# Single swaps in a minibinder against a bacterial PIN domain protein

Target, a bacterial PIN domain-containing protein: MISVLDASALLAYLHQEPGWEAVRKAVGGGYVGAVNWSEVAQKTAHRGLDVGQVRGLLEEVGLSIVPFTSEQAETTALLWEKTRNNGLSLADRSCLALAIVRNATVFTTDRVWAELDLGLDIRVVR

Starting minibinder, 64 residues: SREDLIEELLRLLMSGPFSSEDIQEFLIEYRRAKRSGDSEDDEEFLRRFLERRERRRRERRRDR

The predicted pose of the binder on its target:
Amino acid sequence: MISVLDASALLAYLHQEPGWEAVRKAVGGGYVGAVNWSEVAQKTAHRGLDVGQVRGLLEEVGLSIVPFTSEQAETTALLWEKTRNNGLSLADRSCLALAIVRNATVFTTDRVWAELDLGLDIRVVR
Amino acid sequence: SREDLIEELLRLLMSGPFSSEDIQEFLIEYRRAKRSGDSEDDEEFLRRFLERRERRRRERRRDR
């Protein structure tokens, strides 16, 4: 199983929020896109924490932070029509685009994602 | 396990008692112990580190 985490799932793992155990199983060998990493890194930096240190610890448990590619950008753009009524951000669509390109299972805490008809295996953790 | 240790360090950092400096200090001491061949398990090493840190914090409050 190839796993992709959105920012909400990664934050749930980091803070060990209810449901984090399901995310924990996906972190080893899992992926986070750079756009979604930026969301997590912003919150980390806002608290005065060392972003590079947090990244390094996540990599130690097997998470891979991967670039936002032009193919992903095109897929992200094409997702707008299918998601425009669900309130998904650019960052949300970039996460879904990564999952489409990688044929991955998506982990999120946002229940709205379960309503999406994108041909993805989407797991809502909470 | 090592993954369990890293996850606990992340929790301590993200939930507030540990600073990034605390993590750096821990990792320096941990790596030094591993290079010297210390066979102490990771959970016990962290527990002793936390006890020393709490003792130092209590001493500073008493002196201030």

The site was a largely helical face of the target. Leu14, Val54, Leu57, Leu58, Val61 and the loop residue Leu49 formed its nonpolar surface, accompanied by Tyr13, His15, Gln16, Trp20, Arg24, Arg47, Asp50, Gln53 and Glu60. The binder met this face with its first helix and part of its second.

Binding was never measured, and every structure and effect described here came from a computational prediction. Each candidate carried one swap and was compared with the running best, initially the starting design.

## 1. E3R

E3R, in the binder's first helix, was computed to be favorable and became the running best. Glu3 had only grazed target Val61, whereas Arg3 hydrogen-bonded to the backbone of target Arg24, despite the nearby like charge. Binder Glu7 also gained a backbone hydrogen bond with target Gln16, and binder Met14 reached target Val54. A long side chain able to donate hydrogen bonds apparently suited this position.

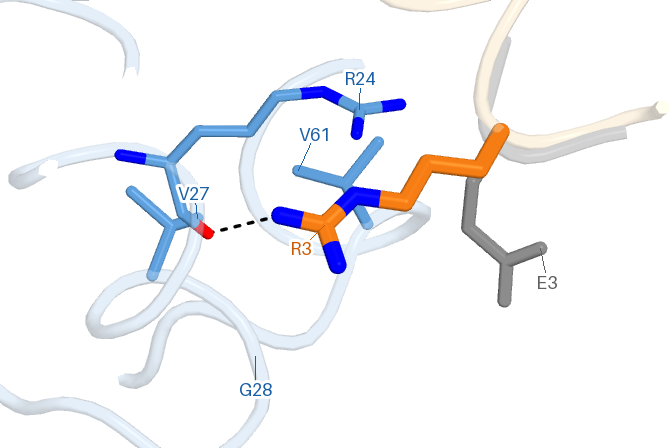
E3R near target Arg24, Val27, Gly28 and Val61, with the old side chain gray, the new one orange and target residues blue. The close-ups each come from a single predicted structure, whose polar contacts are dashed; only those that persist from model to model count as bonds in the text.

## 2. D4V

D4V left predicted affinity about the same and was not kept. Binder Asp4 had formed a salt bridge with target Arg24, which valine scarcely reached. That bridge therefore seemed to contribute little.

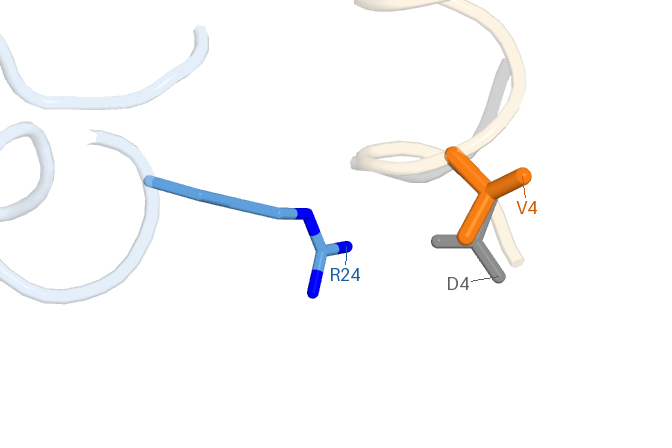
D4V beside target Arg24.

## 3. I23E

With I23E, in the second helix, the candidate was inferior by the score. Binder Ile23 had rested against target Gln53, but glutamate found no lasting partner. The pose shifted: binder Leu13 and Gly16 gained backbone hydrogen bonds with target Arg47, while binder Met14 left target His15 and Val54, and binder Ser20 lost its bond to target Asp50. An unpaired charge may have unsettled this end of the interface.

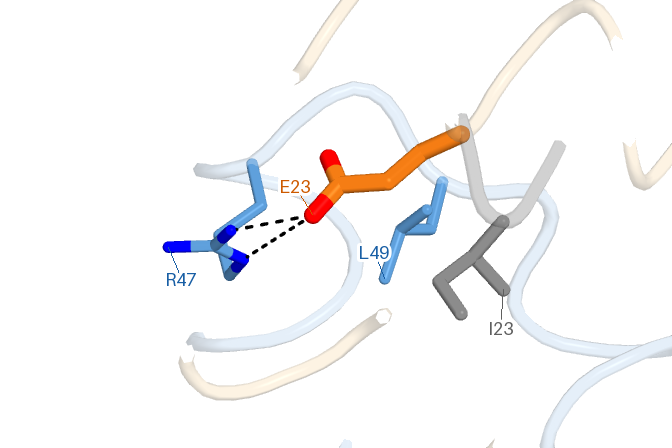
I23E with target Arg47 and Leu49, the old binder laid onto the new pose.

## 4. R3K

R3K made no appreciable difference to the score, so arginine stayed. Binder Lys3 preserved the hydrogen bond to the backbone of target Arg24 and added packing against target Val61. Either long, basic side chain evidently served.

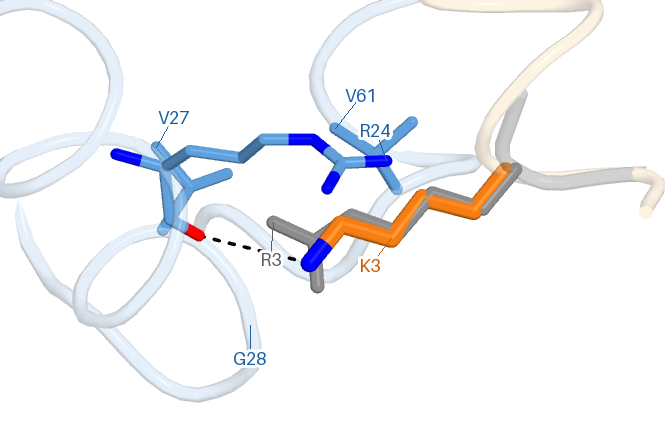
R3K near target Arg24, Val27, Gly28 and Val61.

## 5. S20I

Predicted affinity was much lower with S20I. Binder Ser20, in the second helix, had hydrogen-bonded to the backbone of target Asp50 and, through both side chain and backbone, to target Gln53. Isoleucine merely lay against Asp50, and binder Ile23 also lost Gln53. The small hydroxyl side chain probably allowed a close polar fit that a branched hydrocarbon could not reproduce.

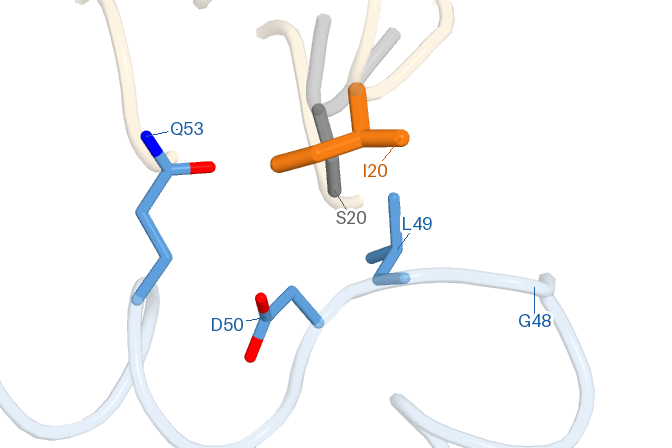
S20I beside target Gly48, Leu49, Asp50 and Gln53.

## 6. R2P

The R2P candidate scored about level with the running best and was set aside. Proline gave up the salt bridge from binder Arg2 to target Glu60 and made no stable contact in its place. The bridge appeared dispensable, and proline is often tolerated at the start of a helix.

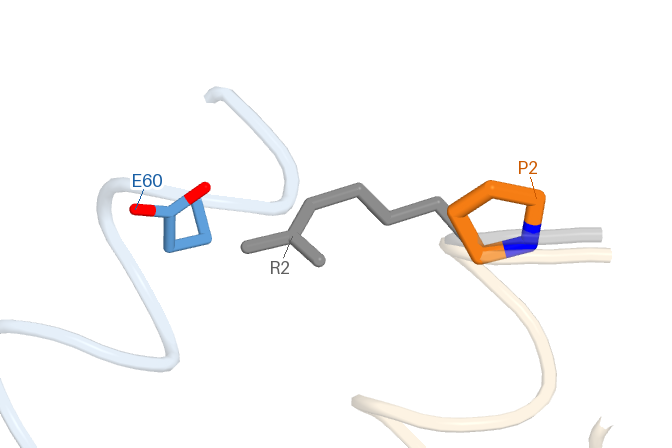
R2P near target Glu60.

## 7. E7L

E7L was computed to be unfavorable. Binder Glu7 had combined packing with a hydrogen bond to target Tyr13, a backbone hydrogen bond with target Gln16 and a salt bridge to target Arg24. Leucine still packed against Tyr13 and Arg24 and reached target Trp20, but the polar bonds disappeared. The added nonpolar contact apparently did not compensate.

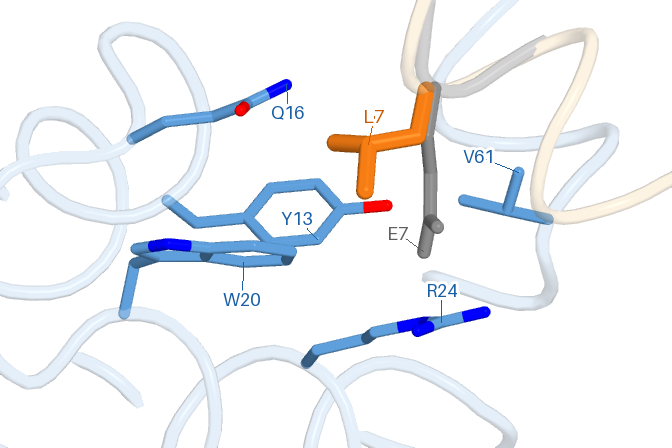
E7L among target Tyr13, Gln16, Trp20, Arg24 and Val61.

## 8. D4E

The effect of D4E on the score was negligible, and aspartate was retained. Although binder Glu4 kept the negative charge, it made only marginal contact with target Arg24. As with valine, losing the salt bridge carried no evident cost.

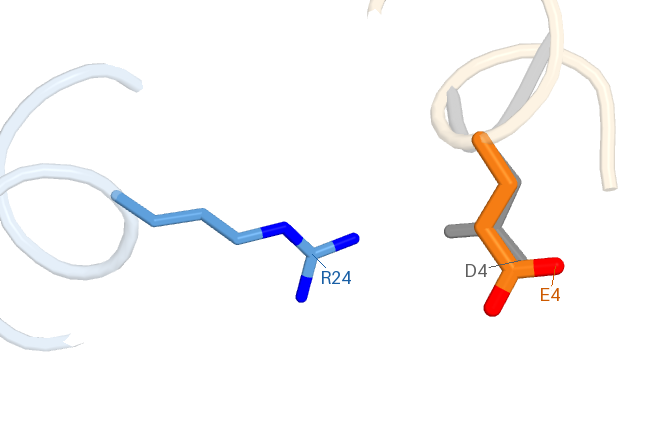
D4E beside target Arg24.

## 9. F18A

F18A, in the loop between the binder's first two helices, lowered predicted affinity. Phe18 had made no persistent target contact, and alanine only brushed target Arg47, so local contacts did not explain the result. The pose shifted, separating binder Met14 from target His15 and Val54, and binder Ser20 from target Asp50. The aromatic ring may have supported the binder's own fold.

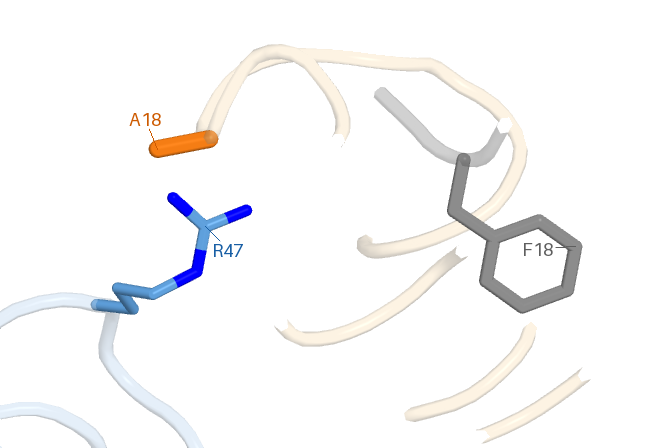
F18A near target Arg47, the old binder laid onto the new pose.

## 10. D4M

D4M was computed to be essentially neutral and was not carried forward. Methionine replaced the salt bridge of binder Asp4 with a glancing contact to target Arg24. Position 4 thus appeared indifferent to both charge and shape among the residues tried.

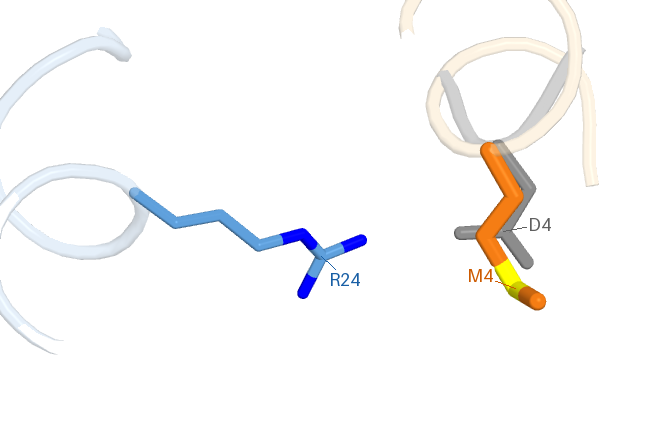
D4M beside target Arg24.

## 11. E7R

The E7R candidate was inferior by the score. Binder Arg7 packed against target Tyr13, Trp20 and Arg24, but lacked the glutamate's polar bonds and put a positive charge beside Arg24. Binder Arg3 and Asp4 also lost their bonds to that target residue. Charge repulsion plausibly contributed, although the leucine result suggested that losing the carboxylate was costly in itself.

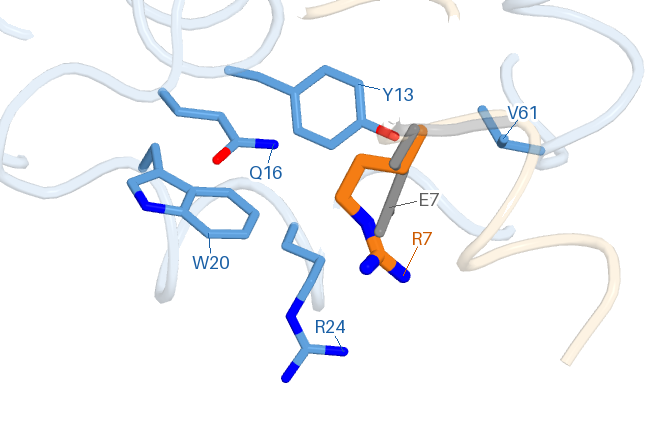
E7R among target Tyr13, Gln16, Trp20, Arg24 and Val61.

## 12. S20M

S20M gave a lower predicted affinity. Methionine spread across target Leu49, Asp50 and Gln53 but formed none of the hydrogen bonds of binder Ser20, and binder Ile23 again lost Gln53. The penalty was smaller than with isoleucine, perhaps because a flexible, unbranched chain was easier to accommodate.

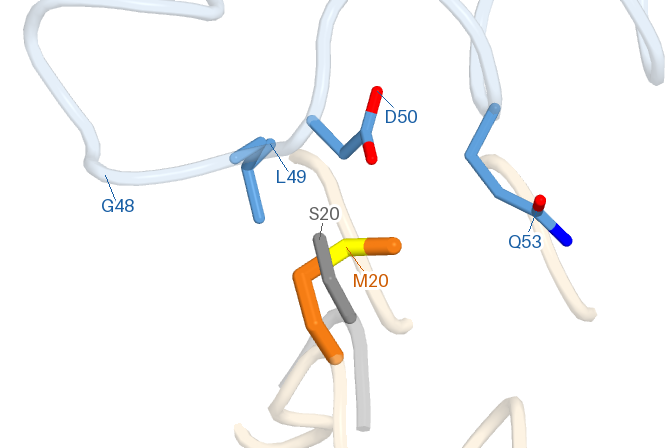
S20M beside target Gly48, Leu49, Asp50 and Gln53.

## 13. E7F

E7F was computed to be strongly unfavorable. The ring contacted target Tyr13, Gln16, Trp20 and Arg24, yet the hydrogen bonds and salt bridge of binder Glu7 were gone, as was the hydrogen bond from binder Arg3 to target Arg24. Despite its aromatic neighbors, the position seemed to need an acidic hydrogen-bond acceptor, and rigid bulk may have compounded the loss.

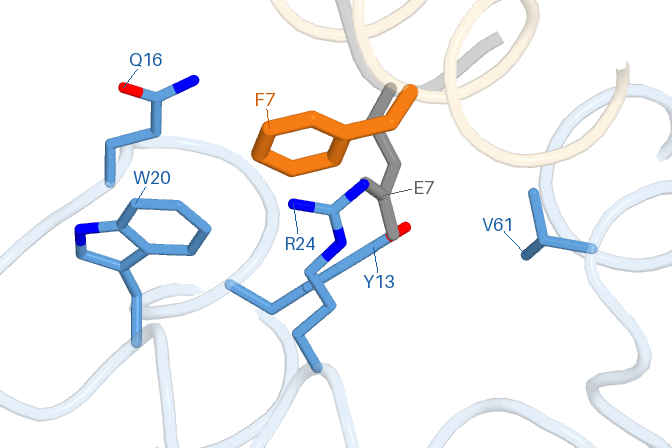
E7F among target Tyr13, Gln16, Trp20, Arg24 and Val61.

## 14. I23A

Predicted affinity was higher with I23A, which joined E3R in the running best. Alanine retained only a trace of the isoleucine's contact with target Gln53. Elsewhere, binder Leu10 reached target Val54, and binder Ser15 hydrogen-bonded to target His15 as binder Met14 left it. Removing bulk may have let the helices settle better, without the unpaired charge that glutamate had introduced here.

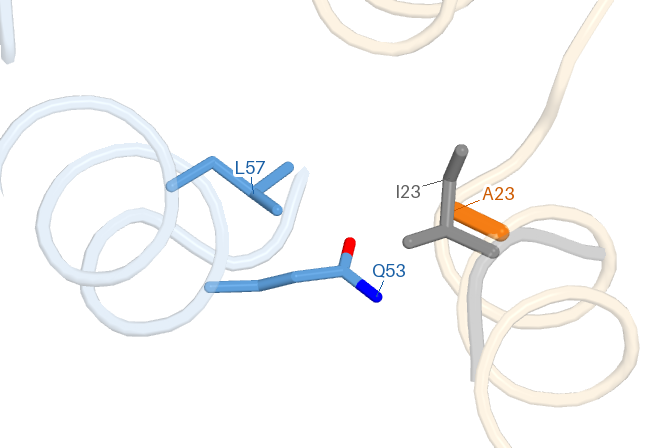
I23A near target Gln53 and Leu57.

## 15. R11Q

By the score, R11Q was markedly inferior. Binder Arg11 had simply lain against target Gln16. Glutamine kept that contact, added target Leu14, and hydrogen-bonded to Gln16 and the backbone of target Tyr13. However, binder Arg3 traded its bond with target Arg24 for one with Val61, binder Glu7 lost its bond with Gln16, and binder Leu10 left target Val54. The new bonds may have pulled the helix out of position, though the contacts did not clearly account for so large a penalty.

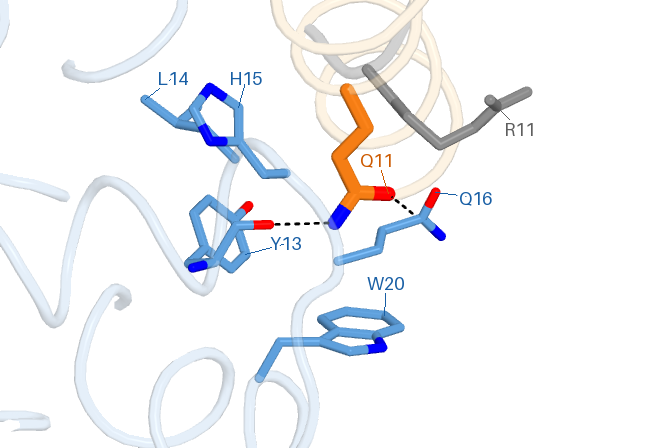
R11Q among target Tyr13, Leu14, His15, Gln16 and Trp20.

## 16. L10V

L10V was unfavorable in the computation. Binder Leu10 had nestled among target Leu14, Val54, Leu57 and Leu58, whereas the shorter valine reached only Leu14 and Leu57. Binder Ser15 also lost its hydrogen bond to target His15. Filling this hydrophobic hollow probably required the length of leucine.

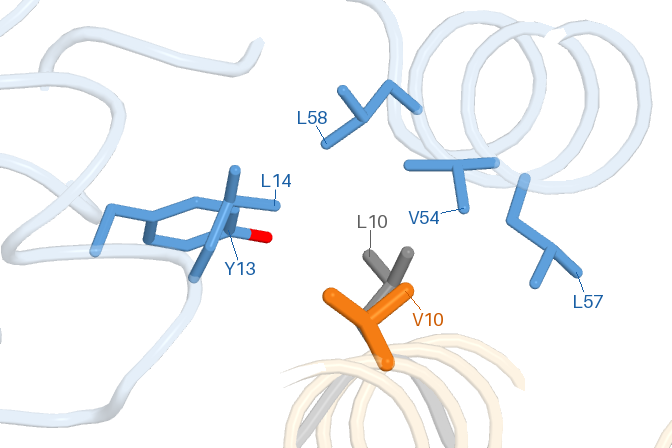
L10V among target Tyr13, Leu14, Val54, Leu57 and Leu58.

## 17. L13A

Predicted affinity fell sharply with L13A. Like binder Leu13, alanine touched target Leu49, and it added a backbone hydrogen bond with target Arg47. However, binder Leu10 lost target Val54, and binder Ser20 lost its bonds to the backbone of target Asp50 and, from its own backbone, to target Gln53. Leucine's bulk probably both covered nonpolar surface and held these neighboring contacts in place.

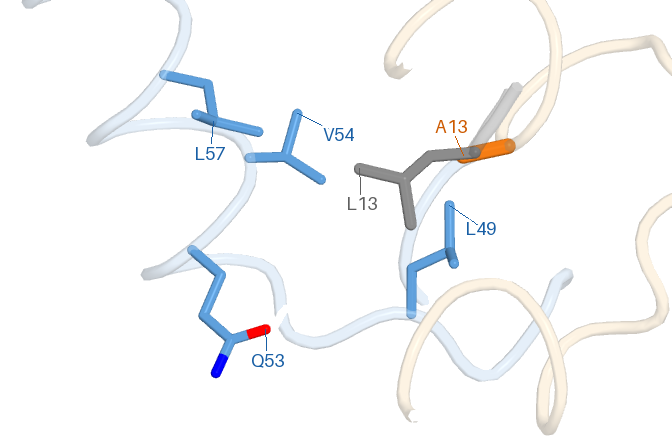
L13A near target Leu49, Gln53, Val54 and Leu57.

## 18. Q24D

Q24D, in the second helix, left the score practically unchanged and was not adopted. Binder Gln24 had hardly touched target Gln53, while aspartate hydrogen-bonded to it. A bond at this edge of the site may have offered little advantage over bonding to water.

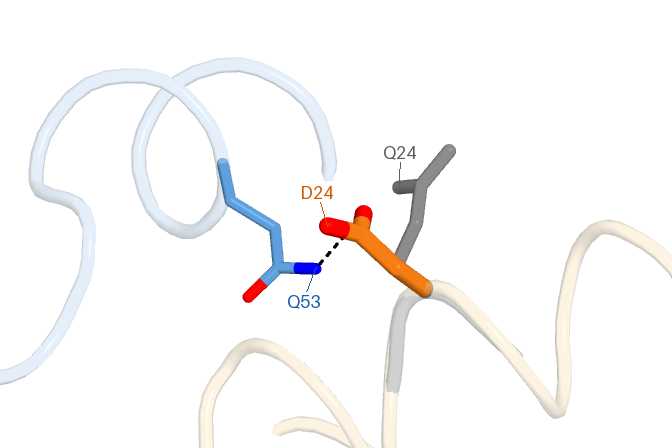
Q24D beside target Gln53.

## 19. R2Y

With R2Y, predicted affinity was comparable, and the running best stood. Tyrosine exchanged the salt bridge between binder Arg2 and target Glu60 for a hydrogen bond. Together with the proline result, this suggested that position 2 mattered little.

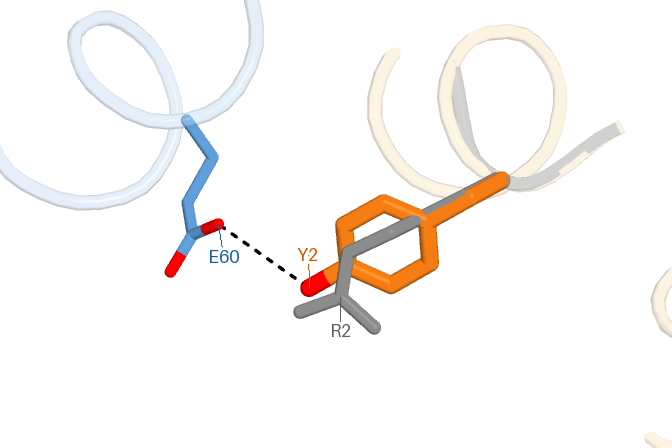
R2Y near target Glu60.

## Final design and requirements of the site

The best design carried E3R and I23A: SRRDLIEELLRLLMSGPFSSEDAQEFLIEYRRAKRSGDSEDDEEFLRRFLERRERRRRERRRDR

It was far superior to the start by the score. Its interface was predicted with confidence and also included a salt bridge from binder Arg31 to target Glu60.

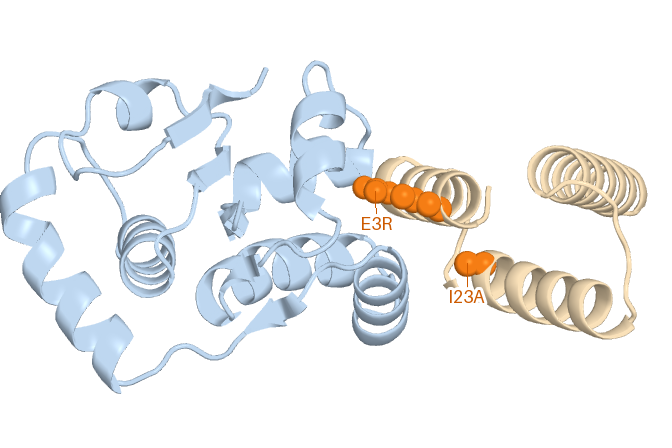
The final complex, with the target pale blue, the binder pale orange and side chains differing from the start as orange spheres.

The predictions favored a hydrophobic center with specific polar bonds on either side. At the center, binder Leu10 filled the hollow of target Leu14, Val54, Leu57 and Leu58, and binder Leu13 covered target Leu49. Binder Ile6 and Met14 extended this surface but were not varied. On one side, the favored residues were glutamate at binder position 7, facing target Tyr13 and Arg24, arginine or lysine at position 3, and arginine at position 11. On the other, they were serine at position 20, bonded to target Asp50 and Gln53, and a small alanine at position 23. Binder Phe18 was worth keeping despite having no lasting target contact, whereas positions 2, 4 and 24 tolerated the swaps tried.

The predictions argued against shortening the central leucines, replacing binder Glu7 with a nonpolar or basic residue, placing a bulky nonpolar side chain at position 20, or introducing glutamate at position 23 or glutamine at position 11. Additional local contacts did not reliably raise predicted affinity, particularly when established bonds were lost in exchange.